# Side-chain edits in a minibinder against a DUF2750 protein

The target is a bacterial DUF2750 domain-containing protein.

Target sequence: MQVSPVYKPISKDLFLKVGLFKSMMYCGVLWGLYKDGWAMSRHQDDPIFPFWLSAAHAERYVKAYWPNYTVRKIDPKDFNNALLPTLQRLNVIPALYTAKGLKVKLTALQMSQFFFSSQTLHFI

Starting binder: SIPKLSDEQAIEVAQNLIAGLTYLKENGPDSELSQEVREMVKENWKNFKKVLVKHASDSLFKRLLKILKKAGKENKSIEKLYYELLDVYKEKIQ

Folding the sequences together gives this model.
């Protein structure tokens, strides 16, 4: 006998936050840090790719923590179509940052599915 | 460059902004999540207006205005977005 999985419902707060991030990605331009390659870091032993939705936030972060890197634009289509598949192959986790550091960490597959699919979030 | 959205994506953005402003009305300003939501709504709305100015059809504008007007009947913050979008639309069609 197989035990049916018990799925915790996704909270209203999580749906709201994911929906707002998805909408920001739709309407925004993505930013990374660059010096002879894209900046990579670690969080809880996971290799991560940090990116920002605001150049100003990225500029404040790089000034405080990564002084020799520059903020560089990432086209959202290139992010989803090329970068995320590469990150998945390398087992690198894309992470959305603010000026103060890591905000959201999702696998490359989760990032692509939740933020770049045409899936509509339900009304709260 | 300023991204182009499908009509479905634009409607989704409007609905997420409404959900955010509804959350803020129901929960007040003081929690960590409320502060996050307010920042995300503000930044998203700013960028969304630019997207709509650059790319949206008249029919999409009218559809978004209808959505915001209905939701704005019970929420002054959403009503403010309606009037801001109406101003954007009037400017575009000049």
């Amino acid at each position: 006998m197989q035990v049916s999985p018990v799925y915790k419902p996704i909270s209203k707060d999580l749906f709201l936050k994911v929906g707002l991030f998805k909408s920001m990605m739709y309407c925004g331009v993505l930013w990374g840090l660059y010096k002879d390659g894209w900046a990579m870091s670690r969080h809880q032993d996971d290799p991560i790719f940090p990116f920002w939705l605001s150049a100003a936030h990225a500029e404040r972060y790089v000034k405080a923590y990564w002084p020799n890197y520059t903020v560089r634009k990432i086209d959202p289509k290139d992010f989803n179509n090329a970068l995320l598949p590469t990150l998945q192959r390398l087992n690198v986790i894309p992470a959305l940052y603010t000026a103060k550091g890591l905000k959201v960490k999702l696998t490359a597959l989760q990032m692509s599915q939740f933020f770049f699919s045409s899936q509509t979030l339900h009304f709260i | 460059s300023i991204p182009k959205l499908s009509d479905e994506q634009a409607i989704e953005v409007a609905q997420n902004l409404i959900a955010g402003l509804t959350y803020l009305k129901e929960n007040g300003p003081d929690s960590e999540l409320s502060q996050e939501v307010r920042e995300m709504v503000k930044e998203n709305w700013k960028n969304f207006k630019k997207v709509l100015v650059k790319h949206a059809s008249d029919s999409l504008f009218k559809r978004l205005l209808k959505i915001l007007k209905k939701a704005g009947k019970e929420n002054k913050s959403i009503e403010k977005l309606y009037y801001e979008l109406l101003d954007v639309y009037k400017e575009k069609i000049q």

Every structure and every effect on binding described here is a computed prediction, not a measurement.

1. Scoring of L5M+Q9F+E12L+V51G places its predicted binding far below that of the starting design, which remains the current lead. In the start, binder Leu5, Gln9 and Glu12 gather around target Tyr26, Glu12 pairs with target Lys22, and Val51 rests on target Cys27. Leucine cannot form that salt bridge, and glycine has no side chain to offer Cys27. The variant cannot be placed reliably, so these explanations remain inferences.

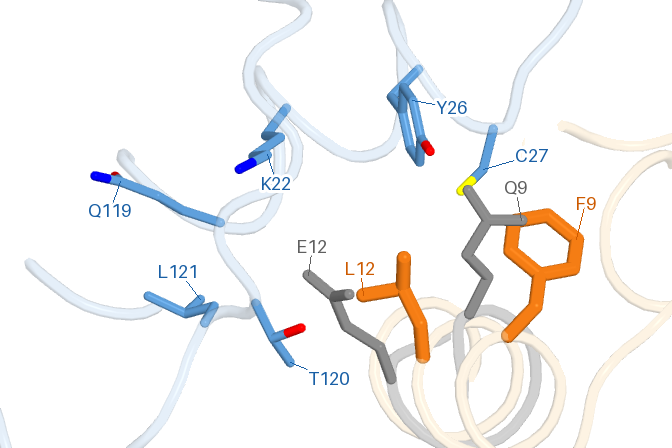
E12L and Q9F near target Lys22, Tyr26 and Cys27, with old side chains in gray, new ones in orange and target residues in blue. In every panel, a dashed line is a polar contact in that particular model; the discussion ignores those that don't recur across predictions.

2. Here's the takeaway for E36M+N44T: predicted binding improves, and this becomes the current lead. Both edits lie in binder helix 2. Met36 gives up glutamate's salt bridges to target Lys17 and Lys103 and lies against Lys17. Thr44 still touches target Ser23 but lacks asparagine's hydrogen bond to its backbone. Meanwhile, binder Pro3, Glu39 and Met40 reach target Gly28, Leu102 and Val104, respectively. Added packing may outweigh the lost polar bonds, though neither edit can be credited alone.

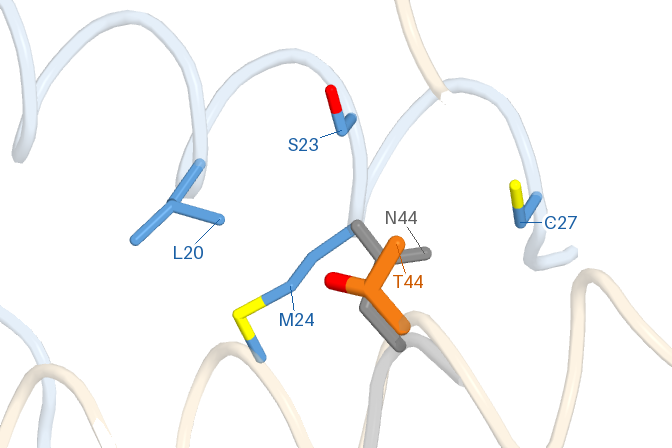
N44T near target Ser23 and Met24, with the old binder laid onto the new pose.

3. If E12K+E43D is engineered into this binder, the target is expected to find it a far looser partner. Binder Lys12 puts a positive charge where glutamate paired with target Lys22. The shorter Asp43 keeps target Met24 but loses Leu53 and the hydrogen bond to the backbone of Ala99. Charge probably matters at the first site and reach at the second.

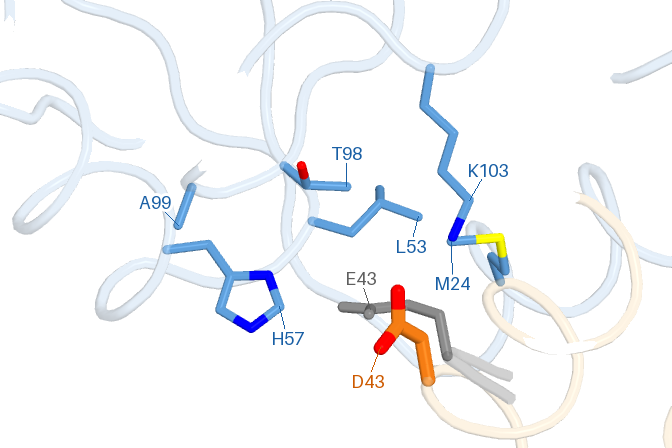
E43D with target Met24, Leu53 and Ala99.

4. Predicted affinity following V37F+T44Q turns out much lower. Binder Val37 sits against target Leu16 and Leu20, whereas the bulkier phenylalanine trades Leu16 for Lys17. Gln44 hydrogen-bonds to target Ser23, but the binder shifts and its Val13 loses that same serine. New hydrogen bonds evidently need not compensate for a disturbed fit.

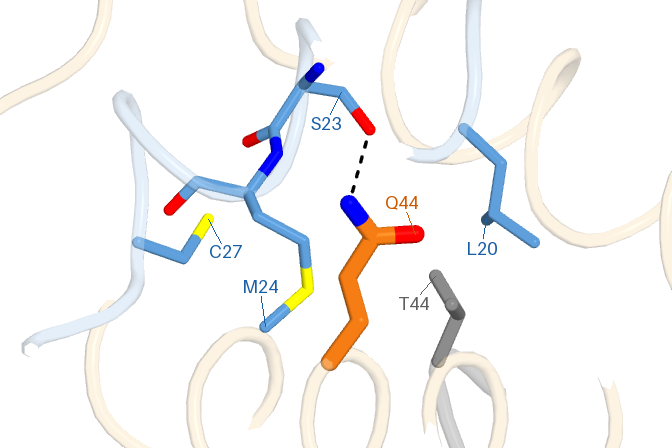
T44Q with target Leu20, Ser23 and Met24.

5. Scoring of E8K+G20E+E39I+N47L puts modelled binding far below the current lead, with no dependable placement on the target. In the lead, binder Glu8 has no steady partner, Gly20 grazes target Leu16 and Leu20, Glu39 meets Lys100 and Leu102, and Asn47 meets Cys27. Forcing a charged side chain into the glycine's place beside the leucines is one plausible cause.

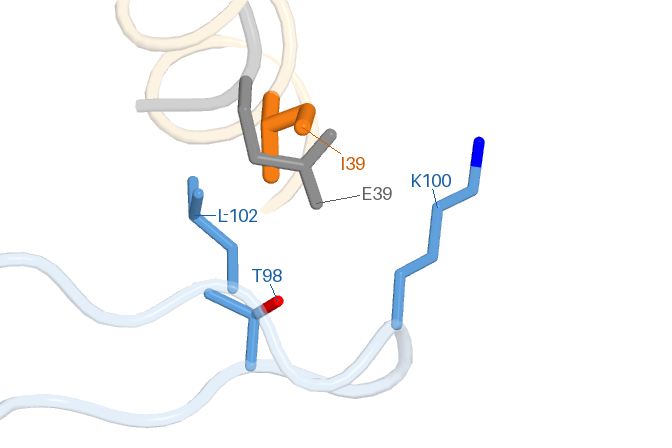
E39I with target Thr98, Lys100 and Leu102.

6. The takeaway for L5Y+V13F is that predicted binding deteriorates sharply. Binder Tyr5 makes fuller contact with target Tyr26 and Cys27, and Phe13 keeps valine's partners, Ser23, Tyr26 and Cys27. Yet the binder moves, and its Pro3 leaves target Cys27 and Gly28. The new rings may be too large for this patch.

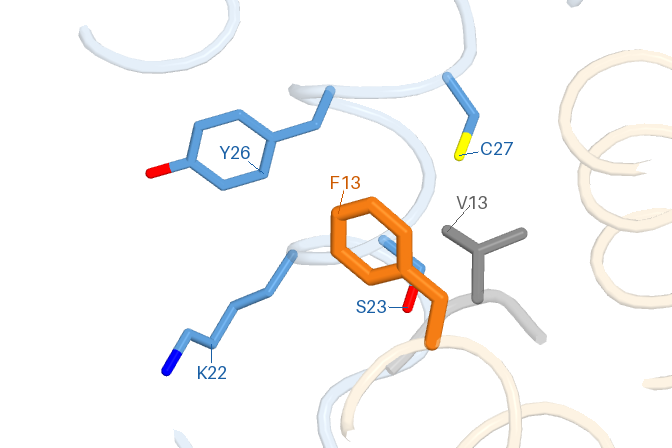
V13F with target Ser23, Tyr26 and Cys27.

7. With E12R+V13I+Y23R+Y82L built in, the target should find the binder a looser partner, according to the prediction. Binder Arg12 abandons target Lys22 for Phe123 and Ile124, Ile13 loses target Tyr26, and Leu82 drops tyrosine's contact with Phe123. Binder Arg23 does gain a salt bridge to target Asp13, but within a shifted pose. As with lysine, a positive residue at position 12 seems poorly matched to Lys22.

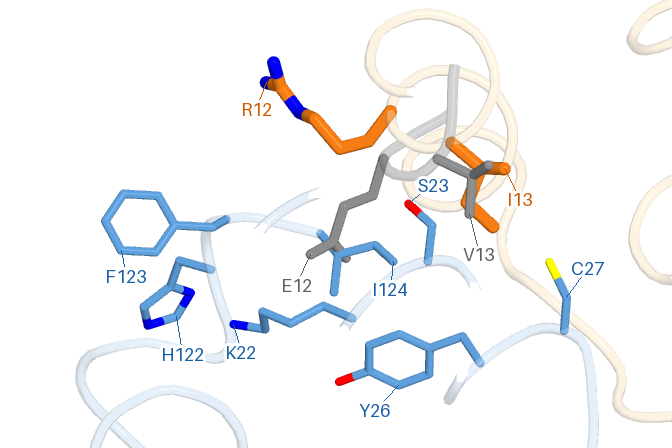
E12R and V13I with target Lys22, Ser23, Tyr26, Cys27, Phe123 and Ile124.

8. Computed affinity following S1D+A19L+L33M+K54E turns out higher, and all these edits pass into the current lead. At the binder's N-terminus, Asp1 forms a salt bridge with target Lys73, where serine only brushed Val29. Leu19 lightly touches target Leu16 and Phe123, Met33 retains the contact with target Asp13, and Glu54 has no steady partner. The new charge pair is the most visible explanation, but it is not tested alone.

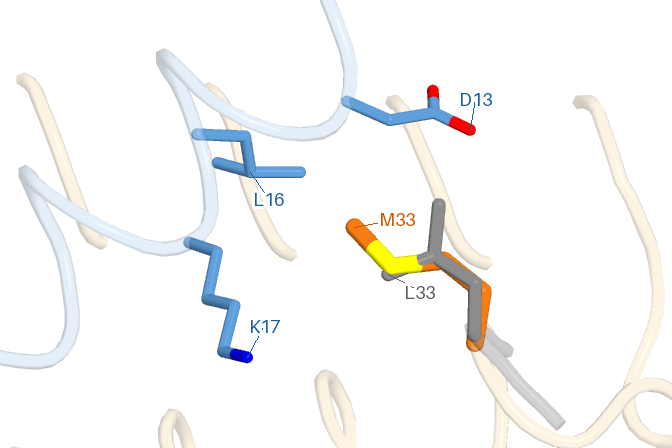
L33M with target Asp13, Leu16 and Lys17.

9. Scoring of V37T+E39A+K42E+K76P places it about level with the current lead in predicted binding, and it is not adopted. Binder Glu42 turns a like-charge encounter with target Lys100 into a salt bridge. However, Thr37 and Ala39 loosen their hold on target Leu16 and Leu102, respectively, while Pro76 stays off the interface. Gains and losses may cancel.

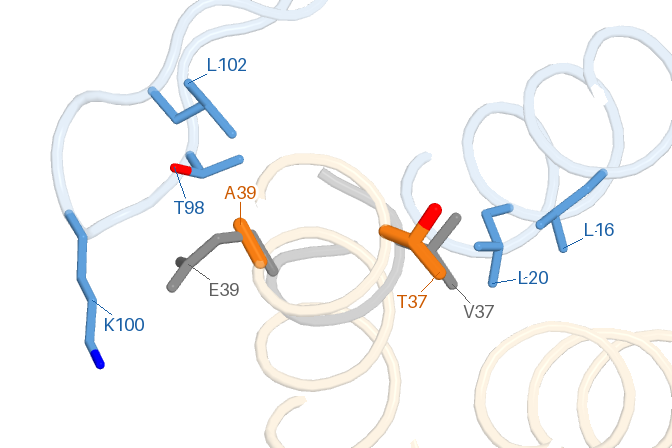
V37T and E39A with target Leu16, Leu20, Lys100 and Leu102.

10. Here's the takeaway for K46E+E91K: modelled binding improves, making this the current lead. Neither position, in binder helices 2 and 4, steadily contacts the target before or after, and the net charge is unchanged. Elsewhere, binder Val37 regains target Leu20 and Val51 settles against Cys27. Any benefit appears indirect, and the contacts do not reveal its cause.

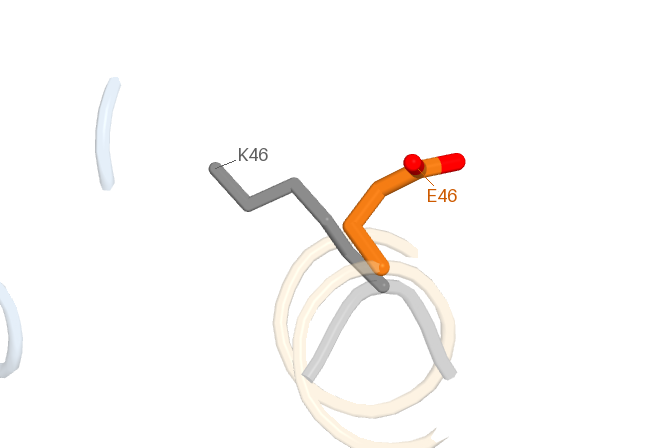
K46E, with no target residue close enough to be drawn.

11. If D1Q+V13L is introduced, the target is predicted to find a much looser partner. Binder Gln1 reduces the salt bridge with target Lys73 to a hydrogen bond. Leu13 touches the same target residues as valine, but neighbouring binder Pro3 loses Val29. Either the missing charge or the longer side chain could be responsible.

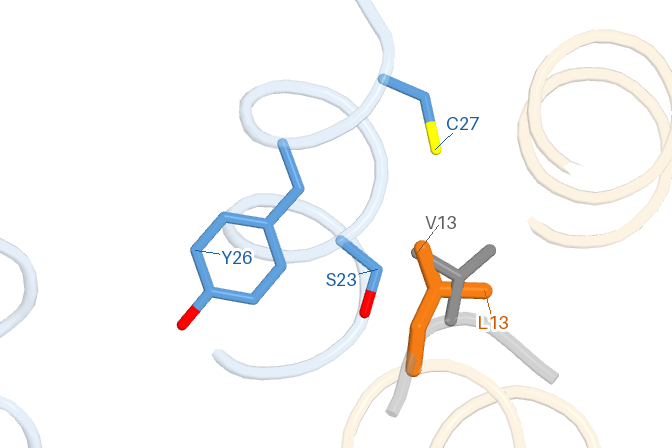
V13L with target Ser23, Tyr26 and Cys27.

12. Affinity following P3E+N16Q is computed to be far lower. Binder Pro3 nestles against target Cys27, Gly28 and Val29, and glutamate leaves them for a salt bridge with Lys77. Binder Asn16 hydrogen-bonds to target Ser23 and the backbone of Gly19. Glutamine carries the same amide on a longer arm and makes neither bond, suggesting that this site demands an exact length.

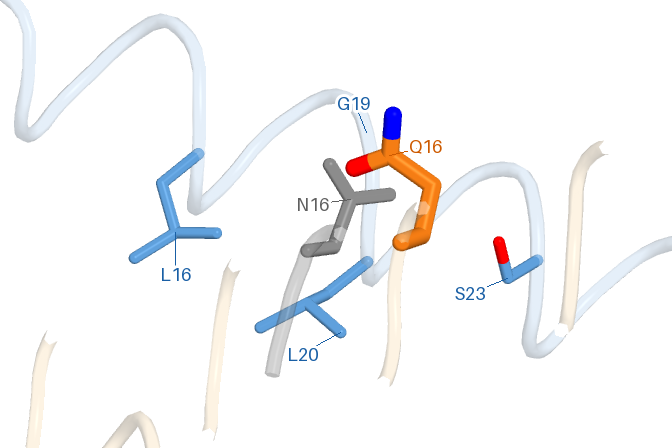
N16Q with target Gly19 and Ser23.

13. Scoring of V13F+L19W+V37L+N47A puts expected binding far beneath the current lead, and no trustworthy complex emerges. The edits enlarge both binder valines, one facing target Ser23, Tyr26 and Cys27 and the other Leu16 and Leu20. They also put tryptophan near target Phe15 and shorten a side chain touching Cys27. Crowding is a reasonable guess.

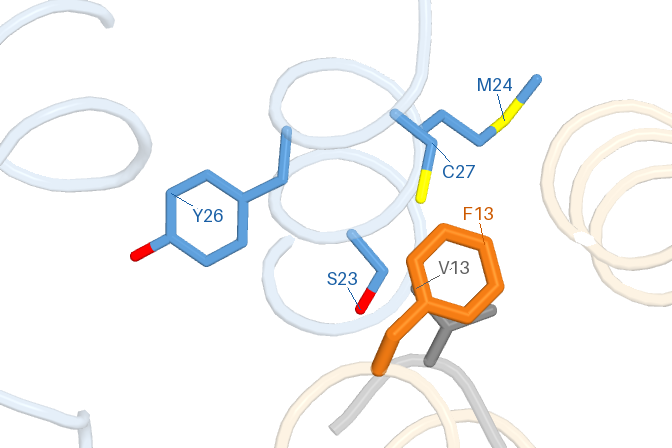
V13F with target Ser23, Met24, Tyr26 and Cys27.

14. For P3Y+L17K+M36G+E39D, the takeaway is a steep decline in predicted binding. The binder's position is too uncertain for new contacts to be read. The edits remove the proline beside target Gly28 and introduce a charge near target Leu20. They also strip away Met36, which by now spans target Lys17, Leu102 and Val104, and shorten Glu39 beside Lys100 and Leu102. Any of these could contribute.

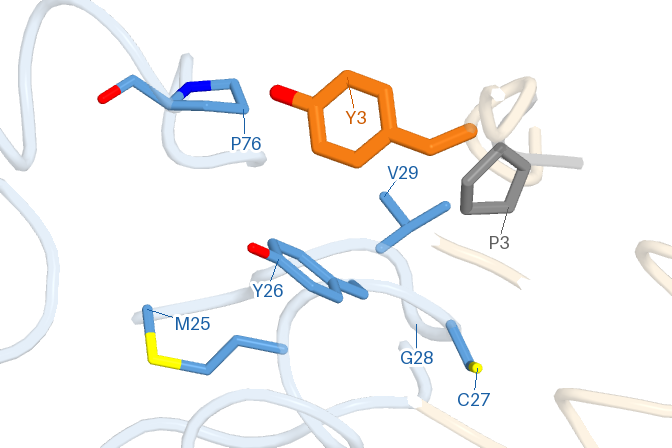
P3Y near target Cys27, Gly28 and Val29, with the variant laid onto the earlier design's pose.

15. Given Q9M+V13H+V37W+M40L, the target is expected to find the binder a far looser partner. Binder Met9 adds target Phe123, His13 hydrogen-bonds to Ser23 but loses Tyr26, and Trp37 extends to Gly19. Binder Leu40 keeps target Leu20 and Met24 but exchanges Phe21 and Val104 for Ser23 and Leu53. The pose shifts, pulling binder Pro3 off Gly28 and Val29. Larger residues at both valine positions may be levering the binder out of place.

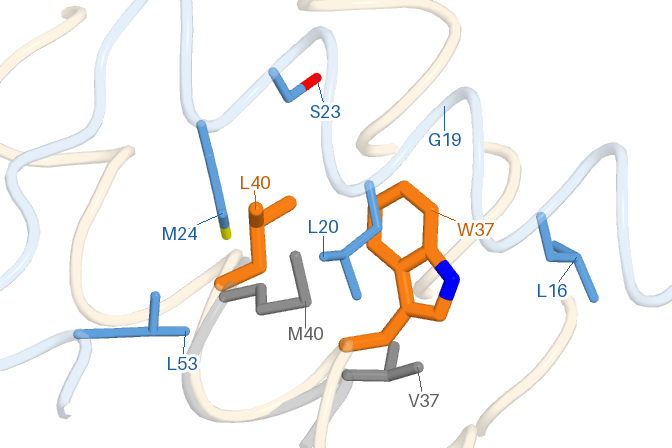
M40L and V37W near target Leu16, Gly19, Leu20 and Met24, with the old binder laid onto the new pose.

16. Predicted affinity following P3L+M36L turns out lower. Binder Leu3 leaves proline's site at target Cys27, Gly28 and Val29 and merely grazes Ile124. Leu36 retains target Leu102 and Val104 but no longer reaches Lys17. Both replacements are nonpolar, so shape is the likely issue: leucine has neither proline's rigid ring nor methionine's long, unbranched chain.

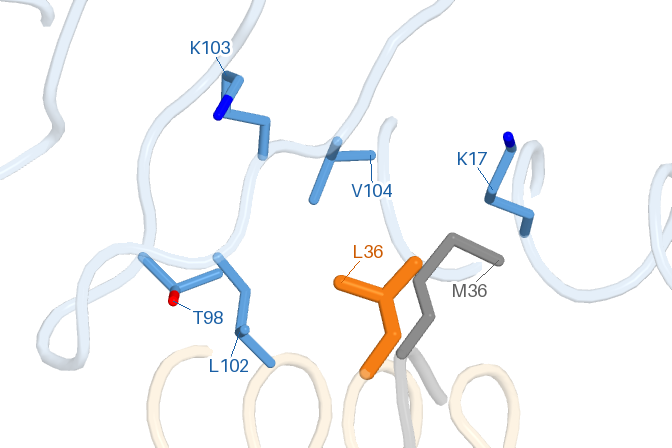
M36L with target Lys17, Leu102 and Val104.

17. Scoring of P3R+N16H+L17P+F48L places modelled binding far below the current lead, without a reliable binding arrangement. The variant replaces binder Pro3 and Phe48, both of which touch target Cys27, and the asparagine bonded to Gly19 and Ser23. Proline at position 17, near target Leu20, also lacks a backbone NH and may distort binder helix 1.

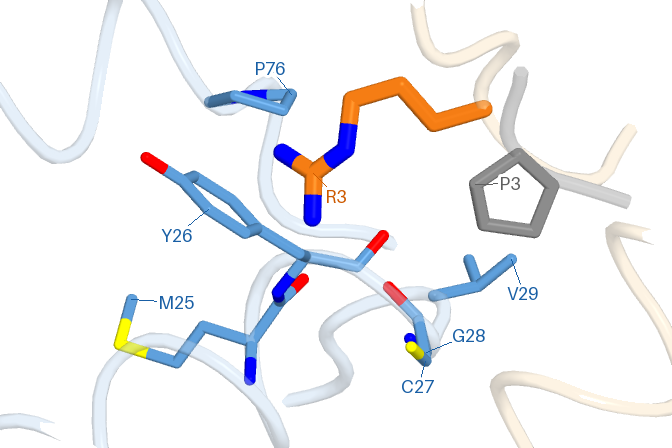
P3R near target Cys27, Gly28 and Val29, with the variant laid onto the earlier design's pose.

18. The takeaway for P3N+N16L+M36Y+V41M is that computed binding deteriorates greatly. Binder Asn3 only skims proline's former site, and Leu16 has no amide to bond with target Gly19 or Ser23. Tyr36 hydrogen-bonds to the backbone of target Lys17 but loses Leu102 and Val104, while Met41 keeps valine's contact with Leu20. Binder Glu39 and Met40 also withdraw from Leu102 and Val104, so the cost is probably spread across the interface.

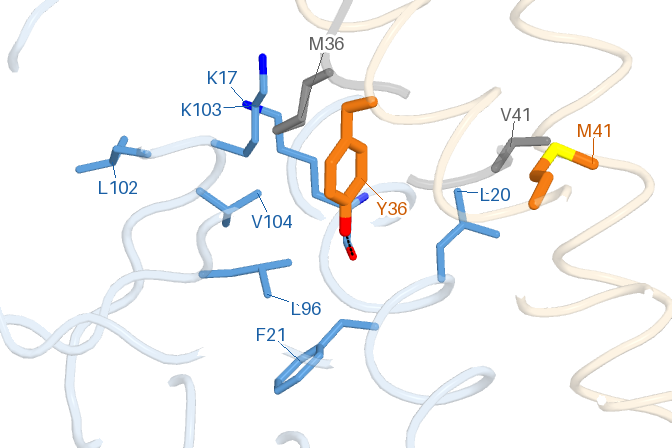
M36Y and V41M with target Lys17, Leu20, Leu102, Lys103 and Val104.

The best design overall is variant 10, carrying S1D+A19L+L33M+E36M+N44T+K46E+K54E+E91K. Its interface is confidently modelled, and its predicted binding is far better than the start's.

Final binder: DIPKLSDEQAIEVAQNLILGLTYLKENGPDSEMSQMVREMVKETWENFKKVLVEHASDSLFKRLLKILKKAGKENKSIEKLYYELLDVYKKKIQ

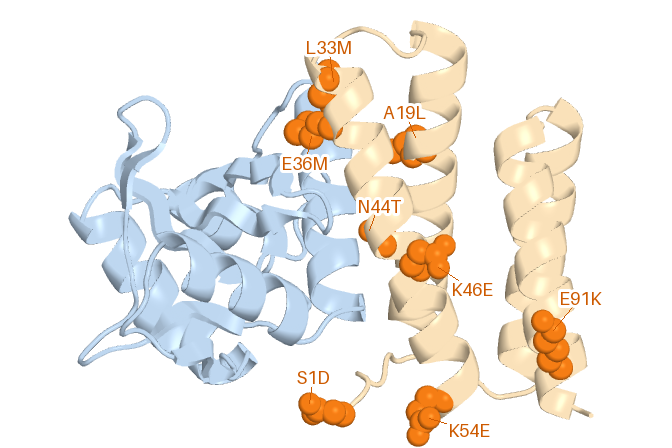
The whole final complex, with the target in pale blue, the binder in pale orange and side chains that differ from the start as orange spheres.

What does this target want? Because every variant combines edits, preferences at single positions are inferences. The predictions favor binder helices 1 and 2 fitting closely along the target's helical surface from Leu16 to Cys27. That fit uses compact valines at binder positions 13 and 37, Asn16 for hydrogen bonds to target Gly19 and Ser23, and Pro3 against target Cys27, Gly28 and Val29. Flexible methionines at binder positions 36 and 40 suit the nonpolar surface around target Leu20, Met24, Leu102 and Val104, with a small threonine at position 44 beside Ser23.

Around this core, the predictions favor acidic binder residues: Asp1 for target Lys73, Glu12 for Lys22, and Glu43, which is long enough to reach the backbone of Ala99. They disfavor enlarging Val13 or Val37, replacing Pro3 or Asn16, putting a positive charge at position 12, and gaining a polar bond at the cost of the surrounding fit.